Designing a nanobody against the phosphocarrier protein HPr

The target is HPr from Lacrimispora saccharolytica: MKAFDYTVREQSGIHARPAVKLAMESQKYNSRIILFLDEKTADASDVMAIMGLNIKFDDIIRVEITGTDEDTAYEGLRDFLFNRLPY

The starting nanobody, numbered sequentially along its chain: QVQLQESGGGLVQAGDSLRLSCTTSGSTLGIYNMGWFRQAPGEEREFGASILKTGGTNYADSVKGRFTISRDNAKNTVYLQMNSLKAEDTAVYYCAALYFAGSDYSDFPLYWGQGTQVTVSS

In silico complex, binder last:
């Protein structure tokens, strides 16, 4: 398992449009990717589950990655969240 | 534009089962990823269950094993079978549809129904 935290920099949070982009990125990997916010979790490949977290600006989400390609998914998801989502 | 209408809510006792329906109009169900969300008084709307247009399903941990989402594209209807209901399942249940076309990520409209009340008494 690989894991990291991300502090949400997106002013409108991670709602429909960013949630779709995150789900599409997550679907590139064979690993299971789980997002944590407080006591709630979501499968990161499911746009509706991500939207159900109600992720807001300045929230800290934990990303947990488990699978045969978890090292590749970890680097890809970190690059995506830190460098490719506009804020 | 798709319109969503929930039905099947009501007052039940803890331990009972209830089946919600969500009927689509204005478009065919088969092109949407569908979901059920719920909102208790004073709470934010929370994810319950989803079913992709390809048939894959996901569930919130709080309902996994008790709730089952299914779809009948021929009837333009999505179902939520709710078993072993608890007082904490009391909420307004909303159907949601997300259109997702090909590789175009710029327009992902999300549609909501009006909601149906489910009340579980102890």
């Amino acid at each position: 398992m690989k894991a990291f935290d991300y502090t949400v920099r997106e002013q409108s949070g991670i709602h429909a449009r960013p949630a779709v982009k995150l789900a599409m990125e997550s679907q590139k990997y064979n690993s299971r990717i789980i997002l944590f916010l407080d006591e709630k979790t979501a499968d990161a490949s499911d746009v509706m589950a991500i939207m159900g977290l109600n992720i807001k600006f300045d929230d800290i989400i934990r990303v947990e990655i488990t699978g045969t390609d978890e090292d590749t998914a970890y680097e890809g998801l970190r690059d995506f969240l830190f460098n490719r989502l506009p804020y | 534009q798709v319109q969503l209408q929930e039905s099947g809510g009501g007052l039940v006792q803890a331990g009972d089962s209830l089946r919600l329906s969500c009927t689509t109009s204005g478009s065919t169900l088969g092109i949407y990823n569908m979901g059920w969300f719920r909102q208790a008084p004073g709470e934010e709307r929370e994810f319950g269950a989803s079913i992709l247009k390809t048939g894959g399903t996901n569930y919130a941990d709080s309902v996994k094993g008790r709730f089952t989402i299914s779809r009948d594209n021929a009837k333009n209807t999505v179902y939520l079978q709710m078993n072993s209901l608890k007082a904490e399942d009391t909420a307004v249940y909303y159907c949601a549809a997300l259109y997702f076309a090909g590789s175009d990520y710029s327009d992902f409209p999300l549609y909501w129904g009006q909601g149906t009340q489910v009340t579980v008494s102890s």

Every structure and binding outcome described here is a computational prediction, not a measurement.

Design 1. The starting binder has no reliable pose on the target, so neither its Asn58 in CDR2 nor its Phe108 in CDR3 has known contacts. What does N58R+F108M do? Prediction: The design is predicted to bind worse. Its position on the target is still uncertain, so contacts offer no explanation, and neither change can be blamed alone. Both are dropped.

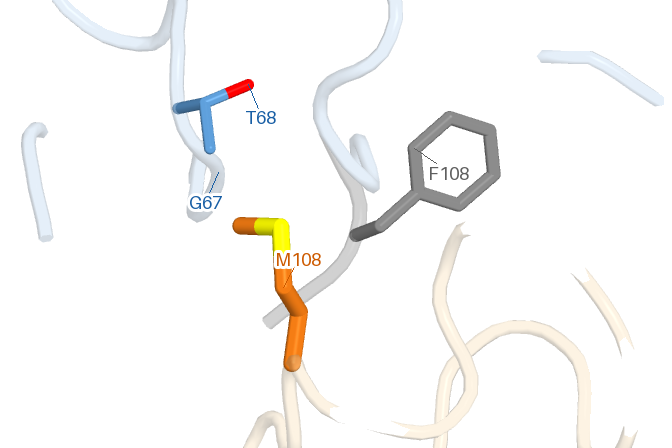
F108M near target Gly67 and Thr68, with the old binder laid onto the new pose; in close-ups the old side chain is gray, the new one orange and target residues blue. Each close-up shows one of several predicted models, with close polar atoms joined by dashes; the text counts only contacts that most of the models share.

Design 2. Binder Leu98, in CDR3, likewise has no known partner. How does L98P compare with the start? Prediction: The modelled interaction gets weaker, and no dependable pose emerges. Proline restricts the backbone and offers less hydrophobic reach than leucine, though either explanation is a guess here. Leu98 stays.

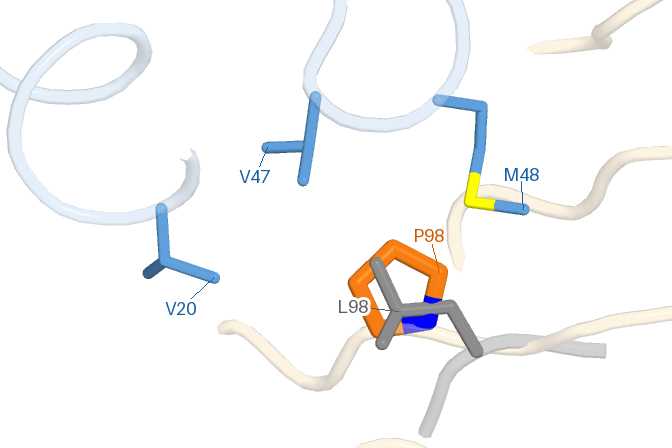
L98P with target Val20, Val47 and Met48.

Design 3. Binder Lys53 and Gly56 lie in CDR2, also without assignable contacts. What follows from K53T+G56R, which removes one positive charge and adds another nearby? Prediction: There is a predicted gain, and the binder now has a defined pose. Arg56 forms a salt bridge with target Asp43, although it also comes close to the like charge of target Arg32. Thr53 makes no lasting contact. The salt bridge plausibly anchors the loop, but the two changes are not tested separately. Both carry forward in the best design so far.

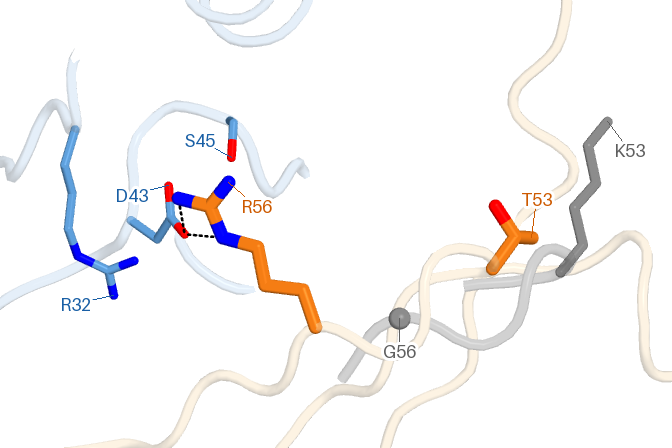
K53T+G56R with target Arg32, Asp43 and Ser45.

Design 4. Binder Asn58 now rests against target Asp43 and Asp46 and hydrogen-bonds to Asp46. How does the ring introduced by N58H fare there? Prediction: The predicted effect is negative. His58 lies against target Ala42, Asp43 and Ala49 and hydrogen-bonds to the Asp43 backbone, while binder Arg45 gains a backbone hydrogen bond to target Asn54. However, both position 58 and binder Leu52 lose touch with Asp46, which probably costs more than the new contacts repay. Asn58 stays.

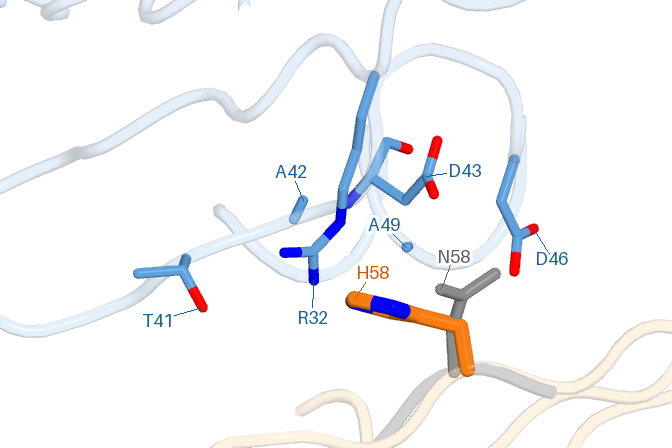
N58H with target Arg32, Thr41, Ala42, Asp43, Asp46 and Ala49.

Design 5. What does N58R do on its own, putting a positive charge where binder Asn58 touches those two target aspartates? Prediction: The result is a large predicted loss, and the pose becomes unreliable. Opposite charges are evidently not enough: arginine may be too long to reproduce the close hydrogen bond that asparagine makes with Asp46. The change is discarded.

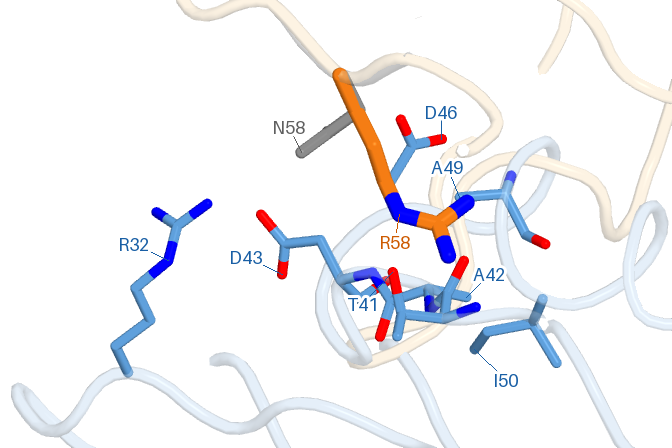
N58R laid onto the earlier design's pose, with target Arg32, Thr41, Ala42, Asp43, Asp46, Ala49 and Ile50.

Design 6. Binder Leu52, in CDR2, leans on target Asp46. What happens when L52F makes this side chain aromatic? Prediction: The design is predicted to bind better. Phe52 keeps the Asp46 contact, and the framework engages target Asn54 through packing by Glu44 and a backbone hydrogen bond from Arg45. Binder Phe47 leaves target Gly52, and binder Arg56 is no longer close to target Arg32. The ring may seat the binder a little differently, easing that repulsion. L52F joins the best design so far.

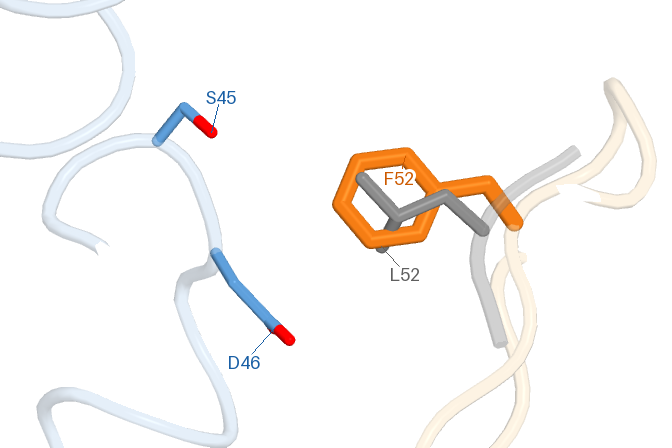
L52F with target Ser45 and Asp46.

Design 7. Binder Asn58 touches and hydrogen-bonds to target Asp46, while Tyr105 in CDR3 lies against target Lys21 and Met24. What is the effect of N58E+Y105Q? Prediction: The modelled interaction gets much weaker, with no trustworthy pose. Glutamate would bring a negative charge beside Asp46, and glutamine lacks the ring that covered Met24. Either could be responsible, and neither is kept.

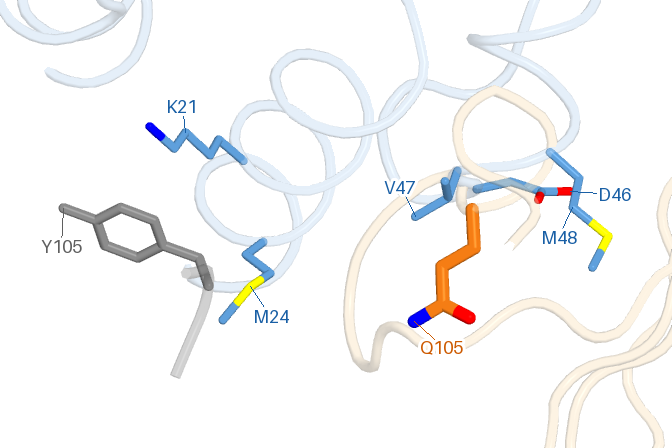
Y105Q laid onto the earlier design's pose, with target Lys21, Met24, Asp46, Val47 and Met48.

Design 8. Binder Asp104, in CDR3, has no consistent target contact, whereas Asn58 holds target Asp46. Where does N58Y+D104P lead? Prediction: It leads to a large predicted loss and an uncertain pose. Tyrosine may be too bulky for the place beside Asp46, and proline may reshape CDR3, but this design cannot separate the two. Both are dropped.

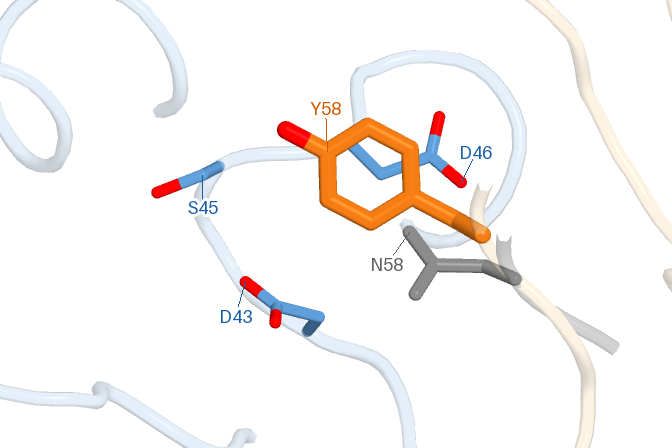
N58Y with target Asp43, Ser45 and Asp46.

Design 9. Binder Phe52 sits against target Asp46, and Ser103 in CDR3 only grazes target Met24. How does F52M+S103D compare with the best design so far? Prediction: It is predicted to bind far worse. Met52 merely brushes target Gln27 and Ser45, while Asp103 still grazes Met24. Binder Glu44 loses its packing with target Asn54, and binder Tyr105 loses target Lys21. A flexible methionine may seat the binder less well than a ring, though the added charge could also contribute. Neither change is retained.

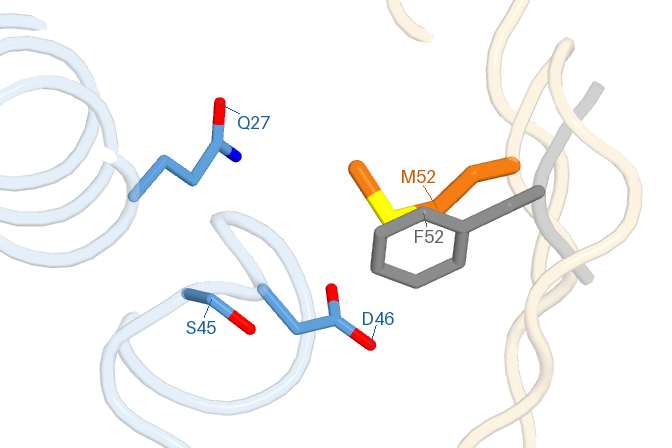
F52M with target Gln27, Ser45 and Asp46.

Design 10. Binder Gly35, in CDR1, makes only glancing contact with target Met48. What comes of adding a hydrophobic side chain with G35L? Prediction: The predicted effect is strongly negative, and the binder can no longer be placed with confidence. Leucine suits methionine chemically, but it probably fills space that Met48 or neighbouring binder residues need. Gly35 stays.

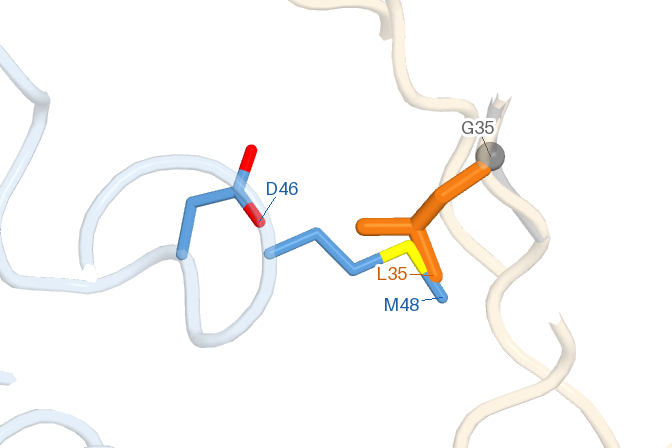
G35L laid onto the earlier design's pose, with target Asp46 and Met48.

Design 11. Next door, binder Met34 also just skims target Met48. What does the shorter, branched side chain of M34V do? Prediction: Predicted binding is about the same. Val34 makes the same faint contact, suggesting that this side chain contributes little to the interface. The change is not adopted.

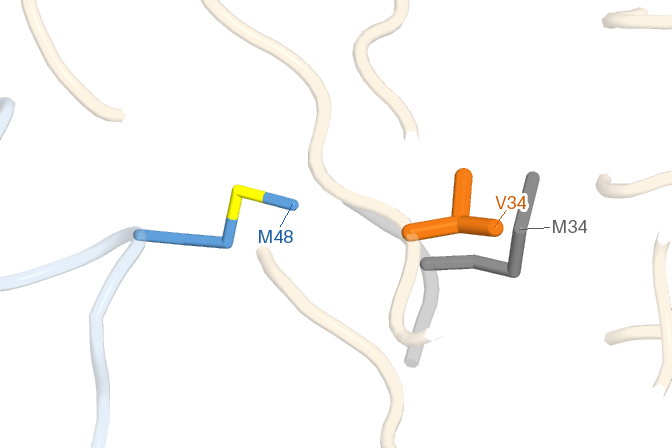
M34V with target Met48.

Design 12. Binder Asn58 hydrogen-bonds to target Asp46 through its amide. What happens with N58D, which keeps the shape but makes the group acidic? Prediction: The modelled interaction gets far weaker, and the pose is no longer dependable. With size nearly unchanged, chemistry is the likely cause: aspartate cannot normally donate that hydrogen bond, and its charge would repel target Asp43 and Asp46. Asn58 stays.

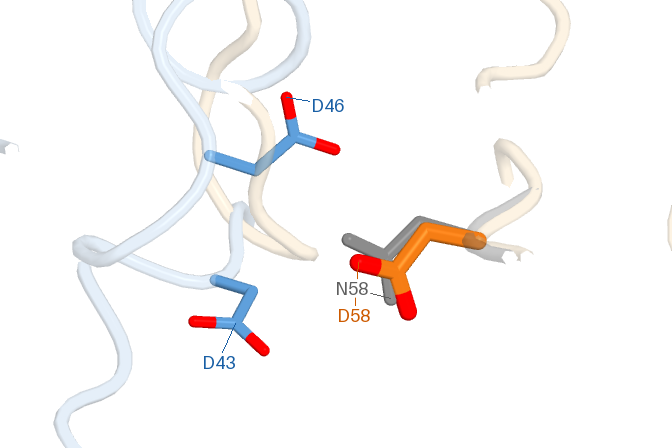
N58D laid onto the earlier design's pose, with target Asp43 and Asp46.

Design 13. How does N58V fare, placing a small nonpolar side chain where the binder's asparagine meets target Asp46? Prediction: There is a predicted loss, milder than with aspartate or arginine. Val58 still lies against Asp46 but forms no hydrogen bond. Taken together, the variants suggest that this position needs a compact, neutral hydrogen-bond donor, so asparagine remains.

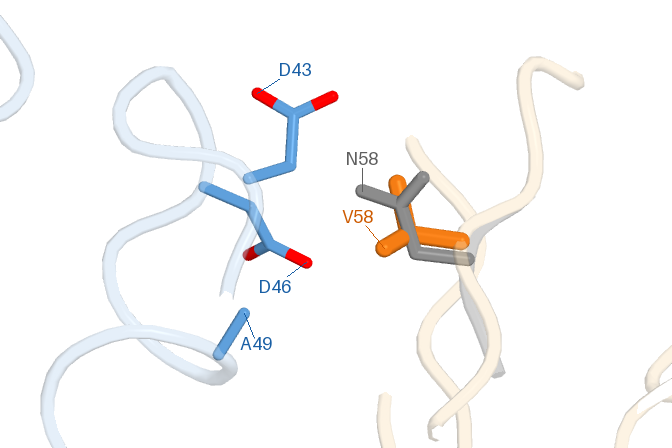
N58V with target Asp43, Asp46 and Ala49.

Design 14. Binder Pro109, in CDR3, has no persistent contact with the target. What is the effect of P109E? Prediction: The design is predicted to bind far better. Glu109 has no persistent contact either, but binder Trp112 now packs against target Met51. Removing the proline may let CDR3 settle more favorably, although the contacts do not account for so large a gain. P109E becomes part of the best design so far.

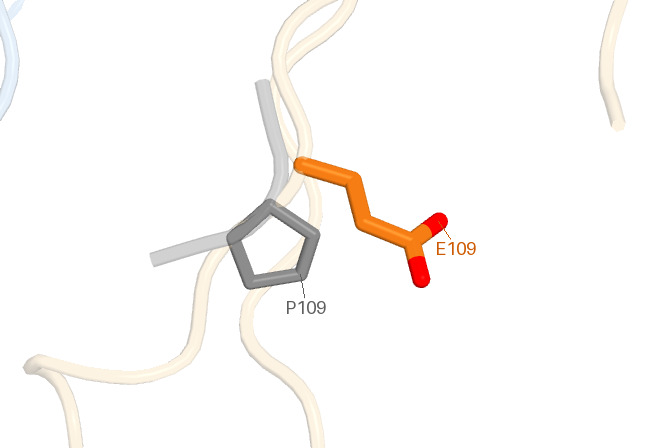
P109E, with no target residue close enough to be drawn.

Design 15. Binder Thr54, in CDR2, does not regularly touch the target. What does removing its methyl group with T54S do? Prediction: The modelled interaction is essentially unchanged. Ser54 also lacks a steady partner, so the methyl group seems unimportant to the interface. Thr54 is left in place.

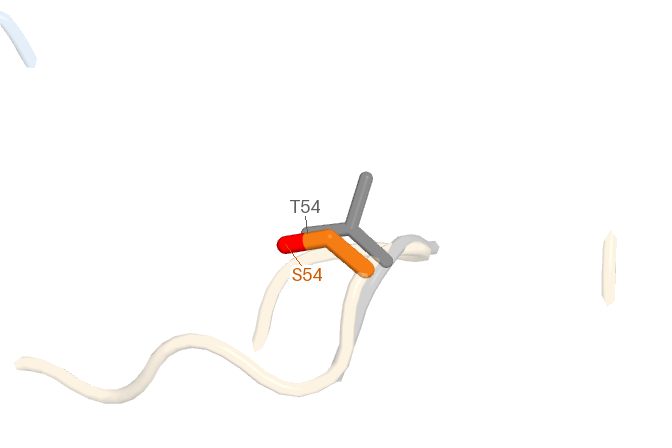
T54S, with no target residue near enough to show.

Design 16. Like Thr54, binder Thr28 in CDR1 makes no sustained target contact. What does T28P+T54S bring? Prediction: The predicted effect is neutral. Neither new residue engages the target, and CDR1 appears to tolerate a proline here. The pair is not carried forward.

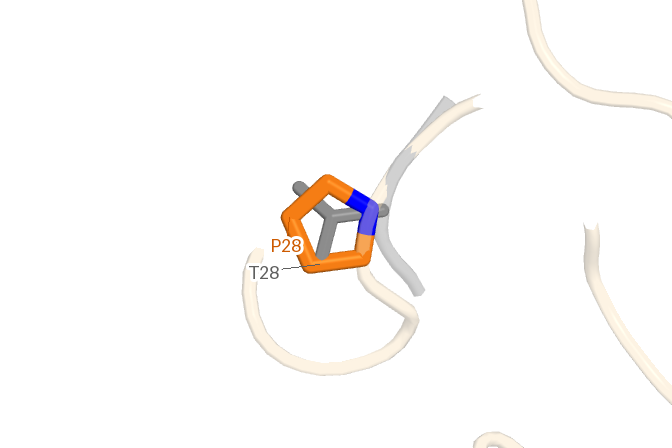
T28P, with no target residue within drawing range.

Design 17. Binder Thr28 and Gly30 both lie in CDR1 without stable target contacts. How does T28P+G30S, which restricts the backbone at both places, turn out? Prediction: The design is predicted to bind about as well as the best design so far. Pro28 and Ser30 gain no partners, so any stiffening seems to matter little. Neither is adopted.

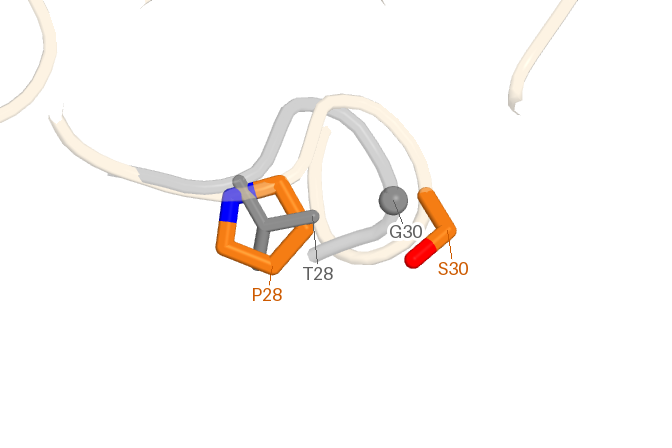
T28P+G30S, with no target residue close enough to appear.

Design 18. What does G30S do alone, adding a hydroxyl-bearing side chain where the binder's glycine has no steady partner? Prediction: There is no clear predicted gain or loss. Ser30 finds no lasting contact, which fits a position outside the interface. Gly30 stays.

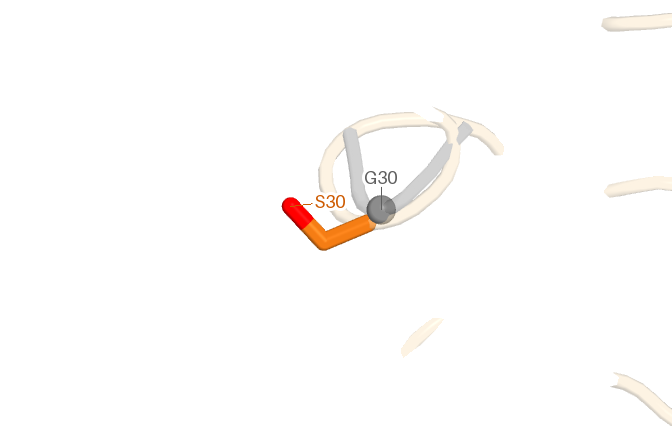
G30S, with no nearby target residue to draw.

Design 19. Binder Phe108, in CDR3, covers Ala16, Arg17 and Val20 on a target helix. What happens when F108V shrinks it? Prediction: The modelled interaction stays about as strong. Val108 keeps Arg17 and Val20 but loses Ala16. Elsewhere, binder Asn58 picks up packing against target Asp46, and binder Trp112 loses target Met51. A smaller hydrophobic group seems sufficient here, and the Trp112 contact is unlikely to explain the benefit of P109E by itself. Phe108 is retained.

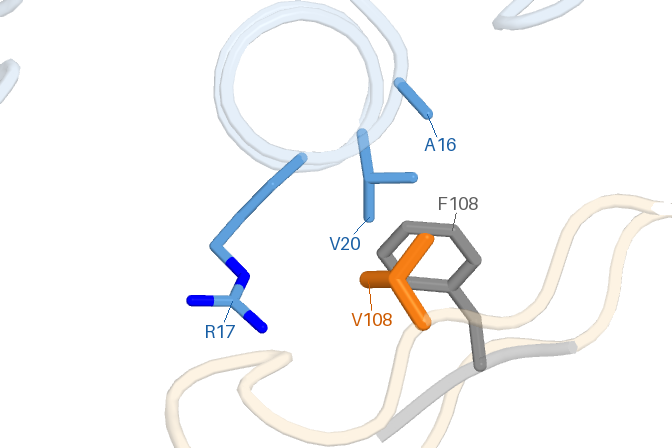
F108V with target Ala16, Arg17 and Val20.

The best design overall is design 14, which carries L52F+K53T+G56R+P109E. It has a confident modelled interface and is predicted to bind far better than the start: QVQLQESGGGLVQAGDSLRLSCTTSGSTLGIYNMGWFRQAPGEEREFGASIFTTGRTNYADSVKGRFTISRDNAKNTVYLQMNSLKAEDTAVYYCAALYFAGSDYSDFELYWGQGTQVTVSS

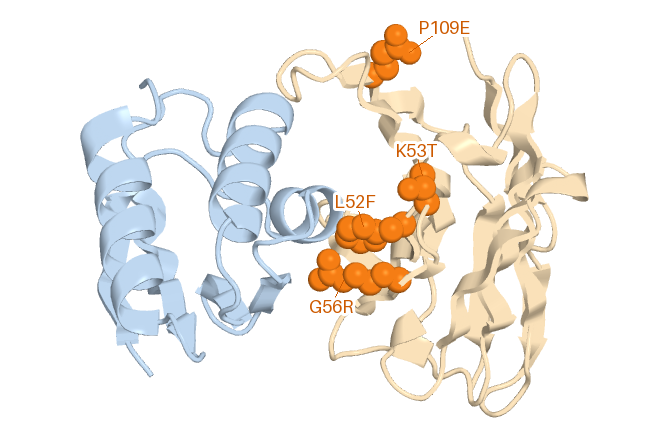
The whole final complex, with the target pale blue, the binder pale orange and side chains that differ from the start shown as orange spheres.

What does this target want from a binder? The predictions favor hydrophobic cover for its helices. Binder Phe37, Phe47 and Ala96 surround target Met48, with Phe47 also reaching Ala49. Binder Leu98 meets Val47, and Leu110 and Trp112 meet Met51. Binder Phe100 and Tyr105 lie over target Val20 and Met24, Ser106 makes a backbone hydrogen bond to Arg17, and position 108 covers Arg17 and Val20 with either phenylalanine or valine. Most of these binder residues are never changed alone, so their individual importance is uncertain.

At the target's acidic patch, the predictions favor well-placed polar partners. Binder Asn58 and Ser50 hydrogen-bond to Asp46, beside the ring of Phe52, which is preferred over leucine. Binder Arg56 pairs with Asp43 and hydrogen-bonds to Ser45. The framework adds a salt bridge from Glu44 to target Lys56, contacts from Glu44 and Arg45 to target Asn54, and a hydrogen bond from Asp61 to target Thr41.

The predictions also favor glutamate over proline at binder position 109, probably for an indirect reason, and are indifferent to the changes tried at 28, 30, 34 and 54. They argue against bulk at Gly35, proline at 98 and, most consistently, replacing Asn58 with a charged, bulky or nonpolar side chain.